# Side-chain swaps in a nanobody against a YjgF-like protein

The target, a YjgF-like protein: MSEIKKVSTANACPPAGPYSQAIIAGPSIFVSGQIPADTKGNLIEGSIADKTKMCCENIKGILTEAGVGLDRVVKVNVFLDDMAHFAEMNGVFEQYFSHKPARSCVAVKQLPKGVPVEIECIAYNGTSAKL

The starting nanobody (numbered sequentially, not by an antibody scheme): DVQLVESGGGLVQPGGSLRLSCAASGDISSINGTGWYRQAPGKQRELVATIFKSGSTLYADSVKGRFTISRDNAKNTVYLQMNSLRPEDTAVYYCNAMRQVGPTEIVRYWGQGTLVTVSS

Predicted starting complex, target first:
Amino acid sequence: MSEIKKVSTANACPPAGPYSQAIIAGPSIFVSGQIPADTKGNLIEGSIADKTKMCCENIKGILTEAGVGLDRVVKVNVFLDDMAHFAEMNGVFEQYFSHKPARSCVAVKQLPKGVPVEIECIAYNGTSAKL
Amino acid sequence: DVQLVESGGGLVQPGGSLRLSCAASGDISSINGTGWYRQAPGKQRELVATIFKSGSTLYADSVKGRFTISRDNAKNTVYLQMNSLRPEDTAVYYCNAMRQVGPTEIVRYWGQGTLVTVSS
Repeated sequence: MSEIKKVSTANACPPAGPYSQAIIAGPSIFVSGQIPADTKGNLIEGSIADKTKMCCENIKGILTEAGVGLDRVVKVNVFLDDMAHFAEMNGVFEQYFSHKPARSCVAVKQLPKGVPVEIECIAYNGTSAKL
Repeated sequence: DVQLVESGGGLVQPGGSLRLSCAASGDISSINGTGWYRQAPGKQRELVATIFKSGSTLYADSVKGRFTISRDNAKNTVYLQMNSLRPEDTAVYYCNAMRQVGPTEIVRYWGQGTLVTVSS
């Protein structure tokens, strides 16, 4: 069985550079930062909520191709262009990640293509003892 | 502070409809979003629907297509129109408002709740 696999799916924003949508490394799945772009790579219009939803749907599409659901996400990094967007982002986040994974949320100087939000995550698909 | 008063709960048959209201008063100018949560006996409180200050809406998968959240800014009231009600929708429904008070600080305000019972 391969130790490292690239994940690729048409059900999420295609890569716009020298990276994979995700990498499976053993039990861990590393998902590249998702911006609010559709499956054709076009930035969507709308509110912070709409854009956060699109980032989360891209993650969901990528993880589905990797064989897991969002409930297997253990760490999320949220990047905002301004912390004034935090409450609206957080409201959407609560629905998509109701299992409460580990999280960092920071405001950054710039994001790709001038987007206001980008989200990356790590999921776990290993077998664990029940706690 | 912010006060939230729910109304519109009651007993309804499966397939029926109810409209919940959440009237807000007090210092409401900086509210970032208002929504509905519900709690059935023995279960955790869960998000039902949210309407953000921007006007965007968010729905739990279990209610999508059946429930509609809307806002009347003149009355400072948020509504939840609940159609095609099912027994599993039985719960106490709570209005919740959120205000961002710092870069990562959110204060939440809760109403007292209104009971919705769906039974045949």

All structures and outcomes here were computed rather than measured, with the effect of each swap inferred from a prediction of the complex.

## S54R

The binder's S54, in CDR2, hydrogen-bonded to E88 on a target helix. With S54R, the predicted association with the target seemed to deteriorate, and the starting design remained the running best.

Arginine might have been expected to pair with the glutamate, but it found no stable partner. The binder's S56 switched its hydrogen bond from target S47 to E88, and its F52 lost contact with target G91 and V92. The long, charged side chain probably unsettled the neighbouring packing.

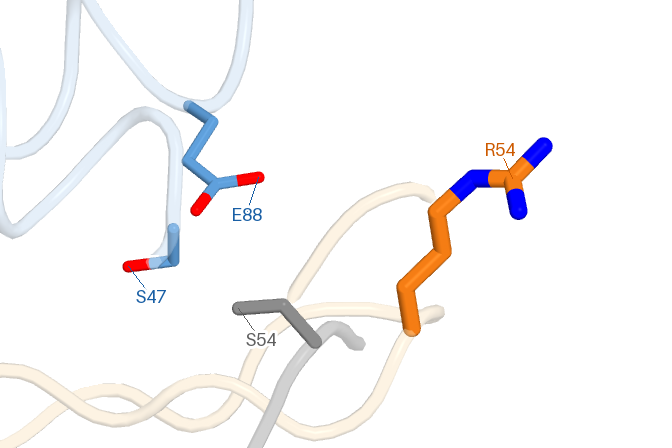
S54R beside target S47 and E88, with the old side chain in gray, the new one in orange and the target's residues in blue. Dashes in these pictures mark polar contacts in a single prediction; the text counts only contacts that most of the models share.

## L58Q

The binder's L58, also in CDR2, rested against target Q95 and was changed to glutamine. The predicted outcome for binding was a decline, so leucine stayed.

Q58 still lay against target Q95, but the binder shifted, and its framework Y37 stopped packing against target E94. A polar amide apparently seated this part of the nanobody less well than leucine's branched hydrocarbon.

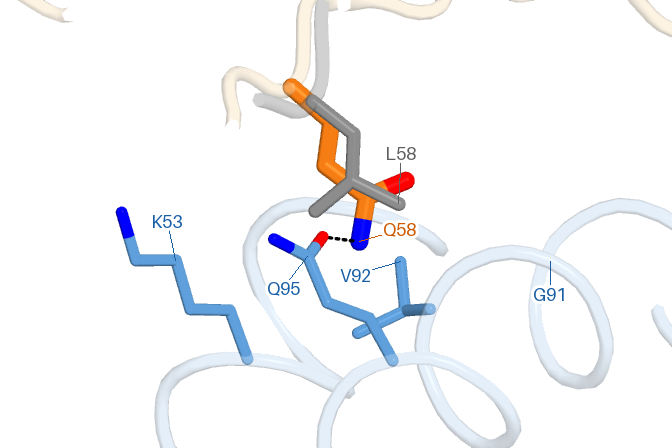
L58Q with target K53, G91, V92 and Q95.

## M98W

In CDR3, the binder's M98 only grazed target A87. The M98W form was predicted to perform better than the running best, and took its place.

The tryptophan itself only brushed target A87 and G91. Elsewhere, the binder's framework L47 came to rest on target E94 and Q95, and its S56 gained a hydrogen bond to target D50. Hydrogen bonds from binder S54, T57 and Y59 were lost. The large ring may have filled space on the binding face and helped it settle, acting mostly indirectly.

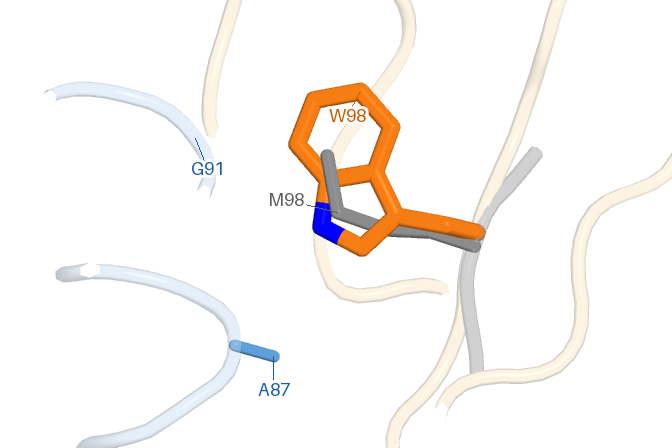
M98W with target A87 and G91.

## W98N

The new W98, lightly touching target A87 and G91, was next swapped for asparagine. With W98N, the modelled association deteriorated sharply, and tryptophan was kept.

N98 made no lasting contact, and the binder's L47 came away from target E94. The hydrogen bond from binder S54 to target E88 returned without rescuing the mutant. Taken together, methionine, tryptophan and asparagine suggested that hydrophobic bulk at position 98 mattered more than that bond.

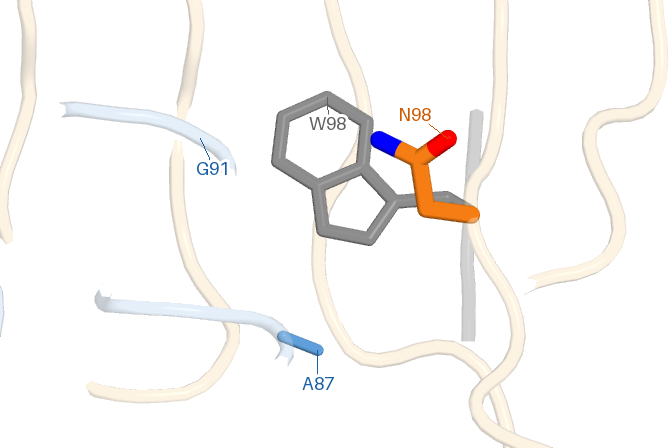
W98N with target A87 and G91.

## S56Y+T104I

Two changes were made to the binder together, S56Y and T104I. S56 had hydrogen-bonded to target S47 and D50, while T104, in CDR3, had leaned on target M83 and F86. The predicted outcome was a steep decline in binding, and neither swap was carried forward.

The mutant could not be placed on the target with confidence, so there were no new contacts to read. Both swaps replaced a small hydroxyl-bearing residue with a larger one, and either or both could have been responsible.

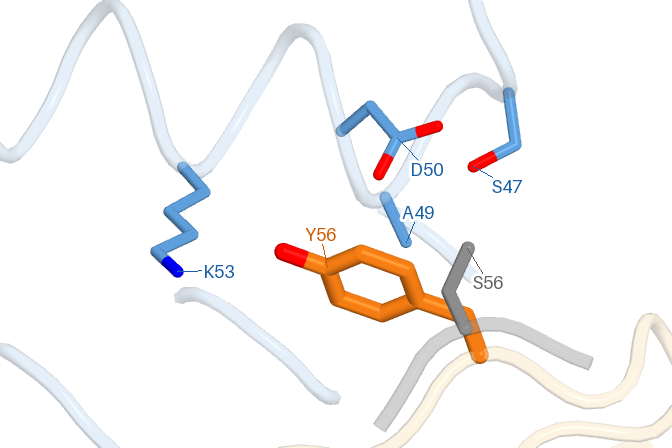
The S56Y swap with target S47, A49, D50 and K53.

## S54Q+Y59S

By now the binder's S54 only skimmed target S47 and E88, and its Y59 only skimmed target Q95. The S54Q+Y59S form performed better in the prediction than the running best, and both swaps were carried forward alongside M98W.

Q54 packed against S47 in a target loop, S59 stayed at the fringe of target Q95, and the binder's L58 gained contact with target Y96. Glutamine may have offered useful reach without arginine's charge and extra length, or removing the tyrosine may have let L58 settle. Neither swap was tested alone, so the credit could not be assigned.

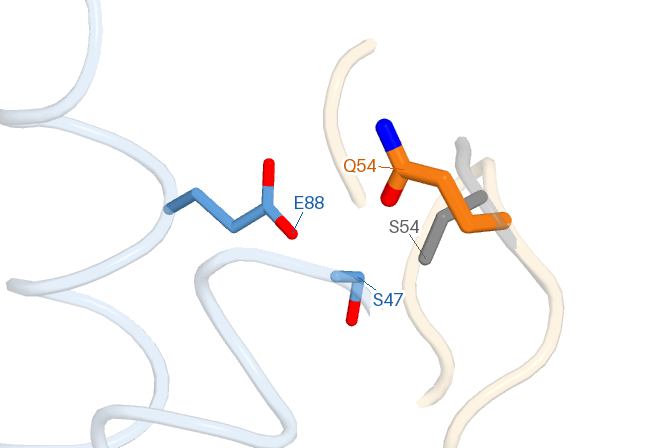
The S54Q swap with target S47 and E88.

## S56Y

The binder's S56, which now hydrogen-bonded to target D50, was swapped for tyrosine on its own. With S56Y, the predicted association seemed to weaken greatly, and the running best stood.

The ring lay against target A49 and D50, but the hydrogen bond was gone. So was the packing of binder F52, L58 and I106 against target A49, Y96 and N90, respectively. Tyrosine was probably too large to fit without disturbing the wider interface. It could therefore have accounted for the decline of S56Y+T104I, leaving the effect of T104I unknown.

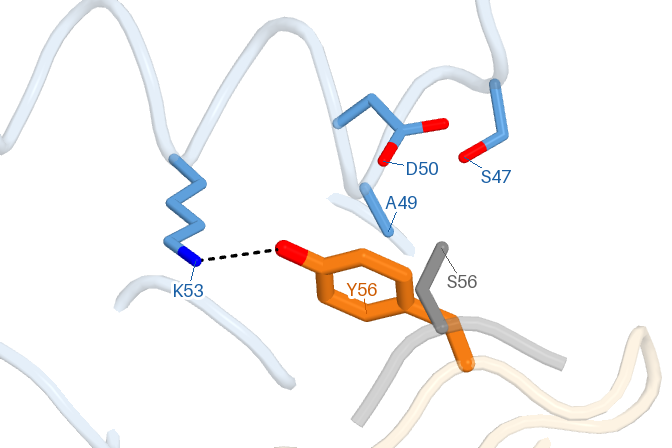
S56Y with target S47, A49, D50 and K53.

## S56G

The same binder serine, the partner of target D50, was changed to glycine. The computed outcome for binding was a large decline, and the swap was dropped.

G56 had no steady contact with the target, and the other contacts were unchanged. Removing the side chain gave up the hydrogen bond for nothing in return, and may also have made CDR2 more flexible.

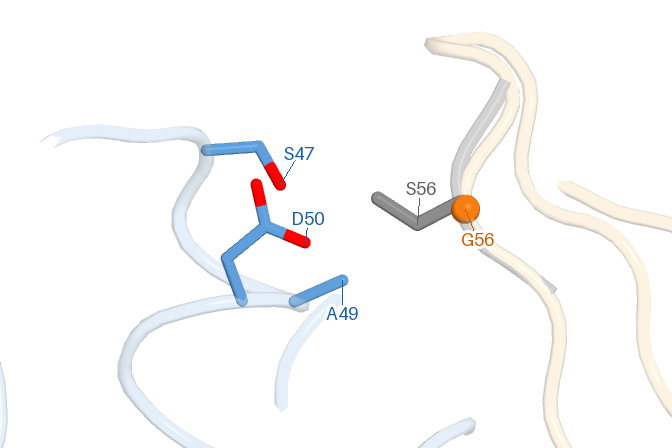
S56G with target S47, A49 and D50.

## F52I

The binder's F52, in CDR2, lay across target A49, E88, G91 and V92. The F52I form was predicted to perform far worse than the running best, so phenylalanine stayed.

No reliable binding arrangement emerged. Small residues such as alanine and glycine leave shallow patches on helices that suit a flat ring. Isoleucine, though hydrophobic, was probably too short and branched to cover this one.

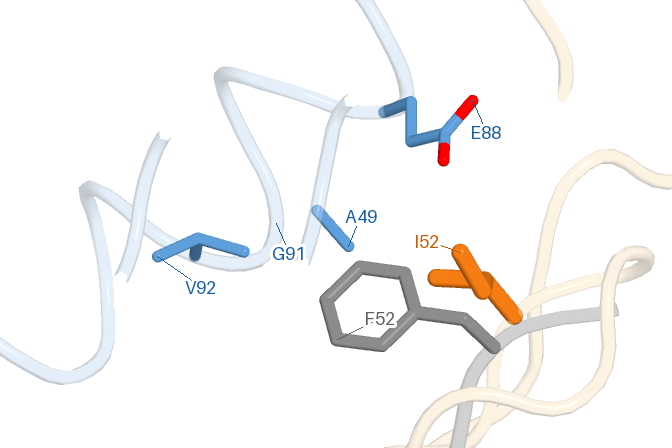
F52I with target A49, E88, G91 and V92.

## S59L

The binder's S59 made only glancing contact with target Q95. With S59L, the predicted association seemed to hold, and the running best kept its serine.

Leucine touched Q95 just as lightly. Tyrosine, serine and leucine had all remained marginal here, suggesting that this side chain contributed little directly.

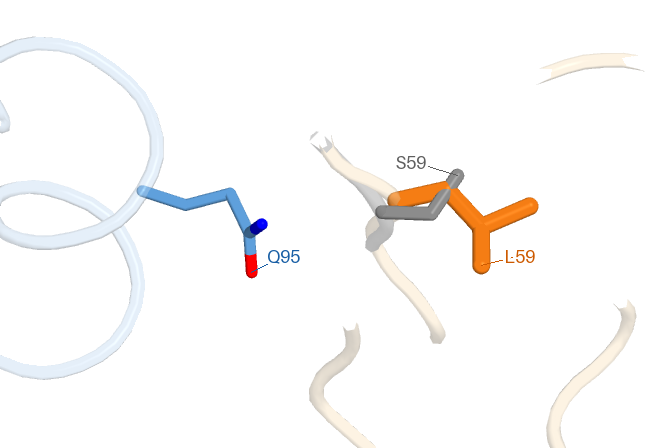
S59L with target Q95.

## I106P

The binder's I106, in CDR3, sat against target F86, A87 and N90, and was changed to proline. The predicted outcome was a severe decline in binding, and isoleucine was retained.

The complex was too uncertain for its contacts to be interpreted. Proline restricts the backbone and lacks an amide hydrogen, so it may have distorted CDR3 as well as removing isoleucine's packing.

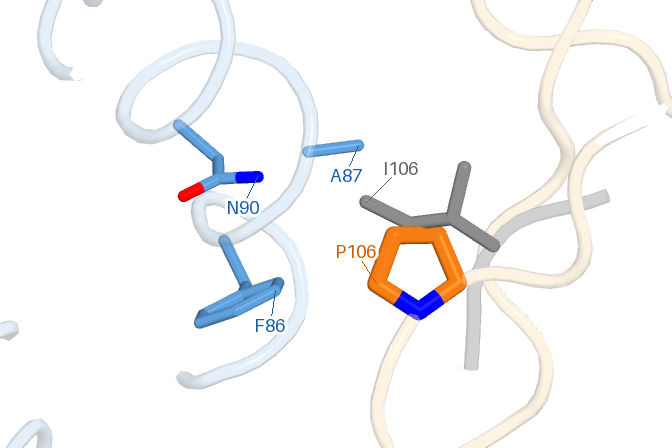
I106P with target F86, A87 and N90.

## S56L

The binder's S56, still hydrogen-bonded to target D50, was swapped for leucine. Against the target, the S56L form was predicted to perform better than the running best, and replaced it.

L56 gave up the hydrogen bond and packed against target A49 and K53, while the binder's F52 lost its contact with target E88. Alanine's methyl group and lysine's hydrocarbon stem can both support a nonpolar side chain. Leucine probably repaid the lost bond with packing, which glycine could not offer, while avoiding the disruption caused by tyrosine.

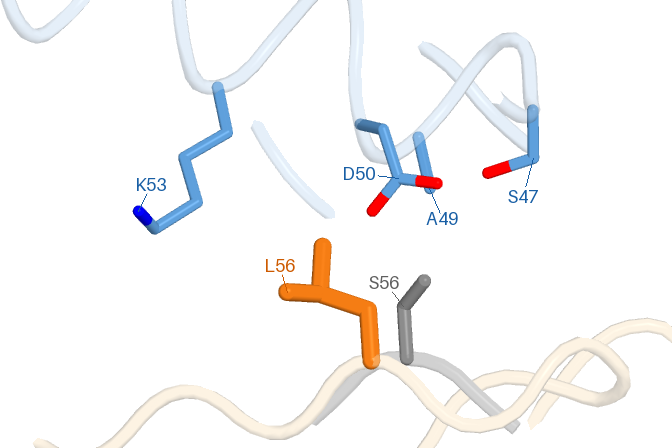
S56L with target S47, A49, D50 and K53.

## F52R

The binder's F52 now covered target A49, G91 and V92. With F52R, the modelled association deteriorated greatly, and the running best was unchanged.

The mutant had no trustworthy placement on the target. Although the acidic target residues D50 and E88 were nearby, the patch beneath the ring was nonpolar, and burying a charge there would probably be costly. Together with F52I, this pointed to a need for both the shape and the hydrophobicity of phenylalanine.

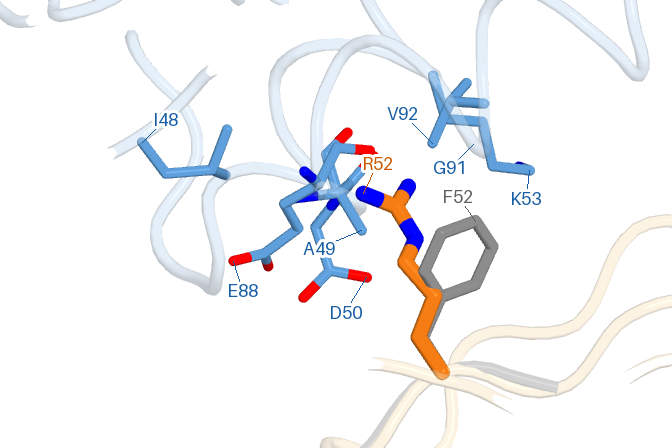
F52R laid onto the earlier design's pose, with target I48, A49, D50, K53, E88, G91 and V92.

## L58F

The binder's L58, by this stage nestled among target K53, V92, Q95 and Y96, was changed to phenylalanine. The outcome for predicted binding was a large decline, so the swap was not kept.

F58 touched the same residues, but binder Y37 and L47 lost their packing against target E94 and Q95, respectively. The binder's K64 also moved away from the like charge of target K60, which evidently did not compensate. The bigger ring may have propped the framework away from the target.

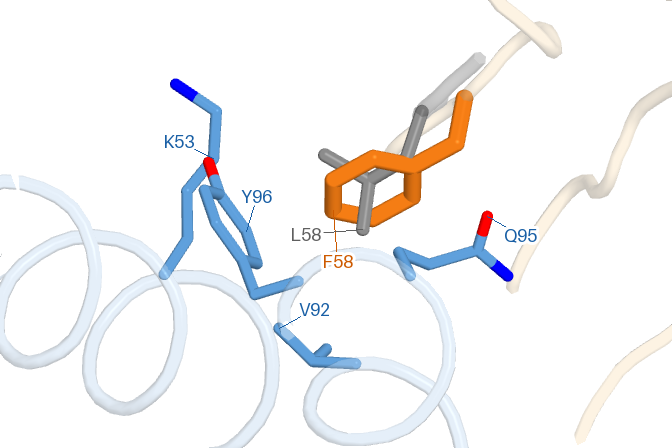
L58F with target K53, V92, Q95 and Y96.

## L58N

The same binder leucine, in contact with target K53, V92, Q95 and Y96, was swapped for asparagine. The L58N form performed far worse in the prediction than the running best, and leucine again stayed.

Its position on the target could not be established with confidence. Asparagine resembles leucine in outline but is polar. With glutamine and phenylalanine also disfavoured, the site appeared to select for both nonpolar character and moderate size.

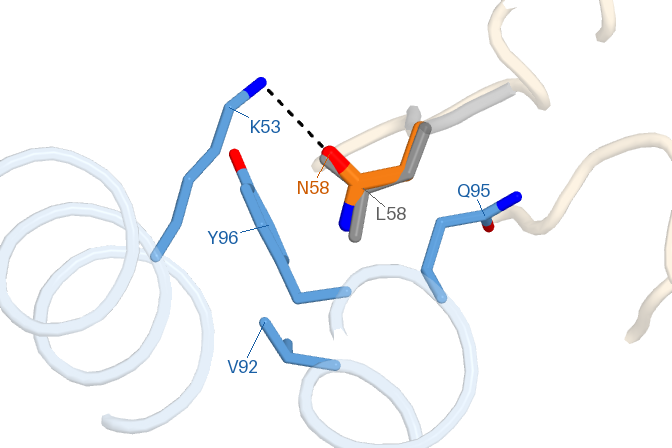
L58N with target K53, V92, Q95 and Y96.

## The resulting design and what the target wants

The best design overall carried S54Q+S56L+Y59S+M98W. It was predicted to bind far better than the starting nanobody, with a confidently modelled interface.

Its sequence: DVQLVESGGGLVQPGGSLRLSCAASGDISSINGTGWYRQAPGKQRELVATIFKQGLTLSADSVKGRFTISRDNAKNTVYLQMNSLRPEDTAVYYCNAWRQVGPTEIVRYWGQGTLVTVSS

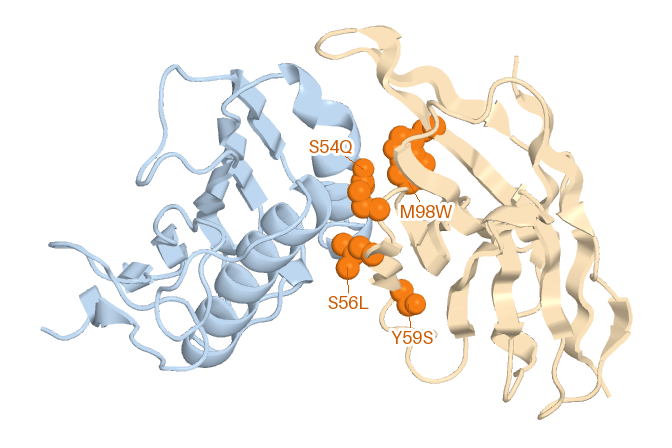
The whole final complex, with the target in pale blue, the binder in pale orange and the side chains that differ from the start as orange spheres.

The predictions favoured a closely fitted hydrophobic CDR2 against the target's helices. That meant a flat aromatic ring at binder position 52 over target A49, G91 and V92, a leucine at 56 against target A49 and K53, and another at 58 among target K53, V92, Q95 and Y96. They also favoured a bulky tryptophan at binder position 98, despite its slight direct contact. The binder's Q54 and S59 were favoured as a pair, although position 59 accepted leucine about equally well.

CDR3 held an adjoining patch, with binder Q100, T104 and I106 gathered around target F86, and Q100 hydrogen-bonded to the backbone of target M83 and A87. Target E94 took a hydrogen bond from binder Y37 and a salt bridge from binder R108. Target Q95 took a hydrogen bond from binder T50, and binder L47 lay against both E94 and Q95. Of these binder residues only I106 was swapped alone, so the case for the others rested on their modelled contacts.

On the binder, the predictions argued against isoleucine or arginine at 52, arginine at 54, glycine or tyrosine at 56, an amide or phenylalanine at 58, asparagine at 98 and proline at 106. They favoured trading a hydrogen bond for nonpolar packing where the new side chain fitted and left most of the surrounding packing intact.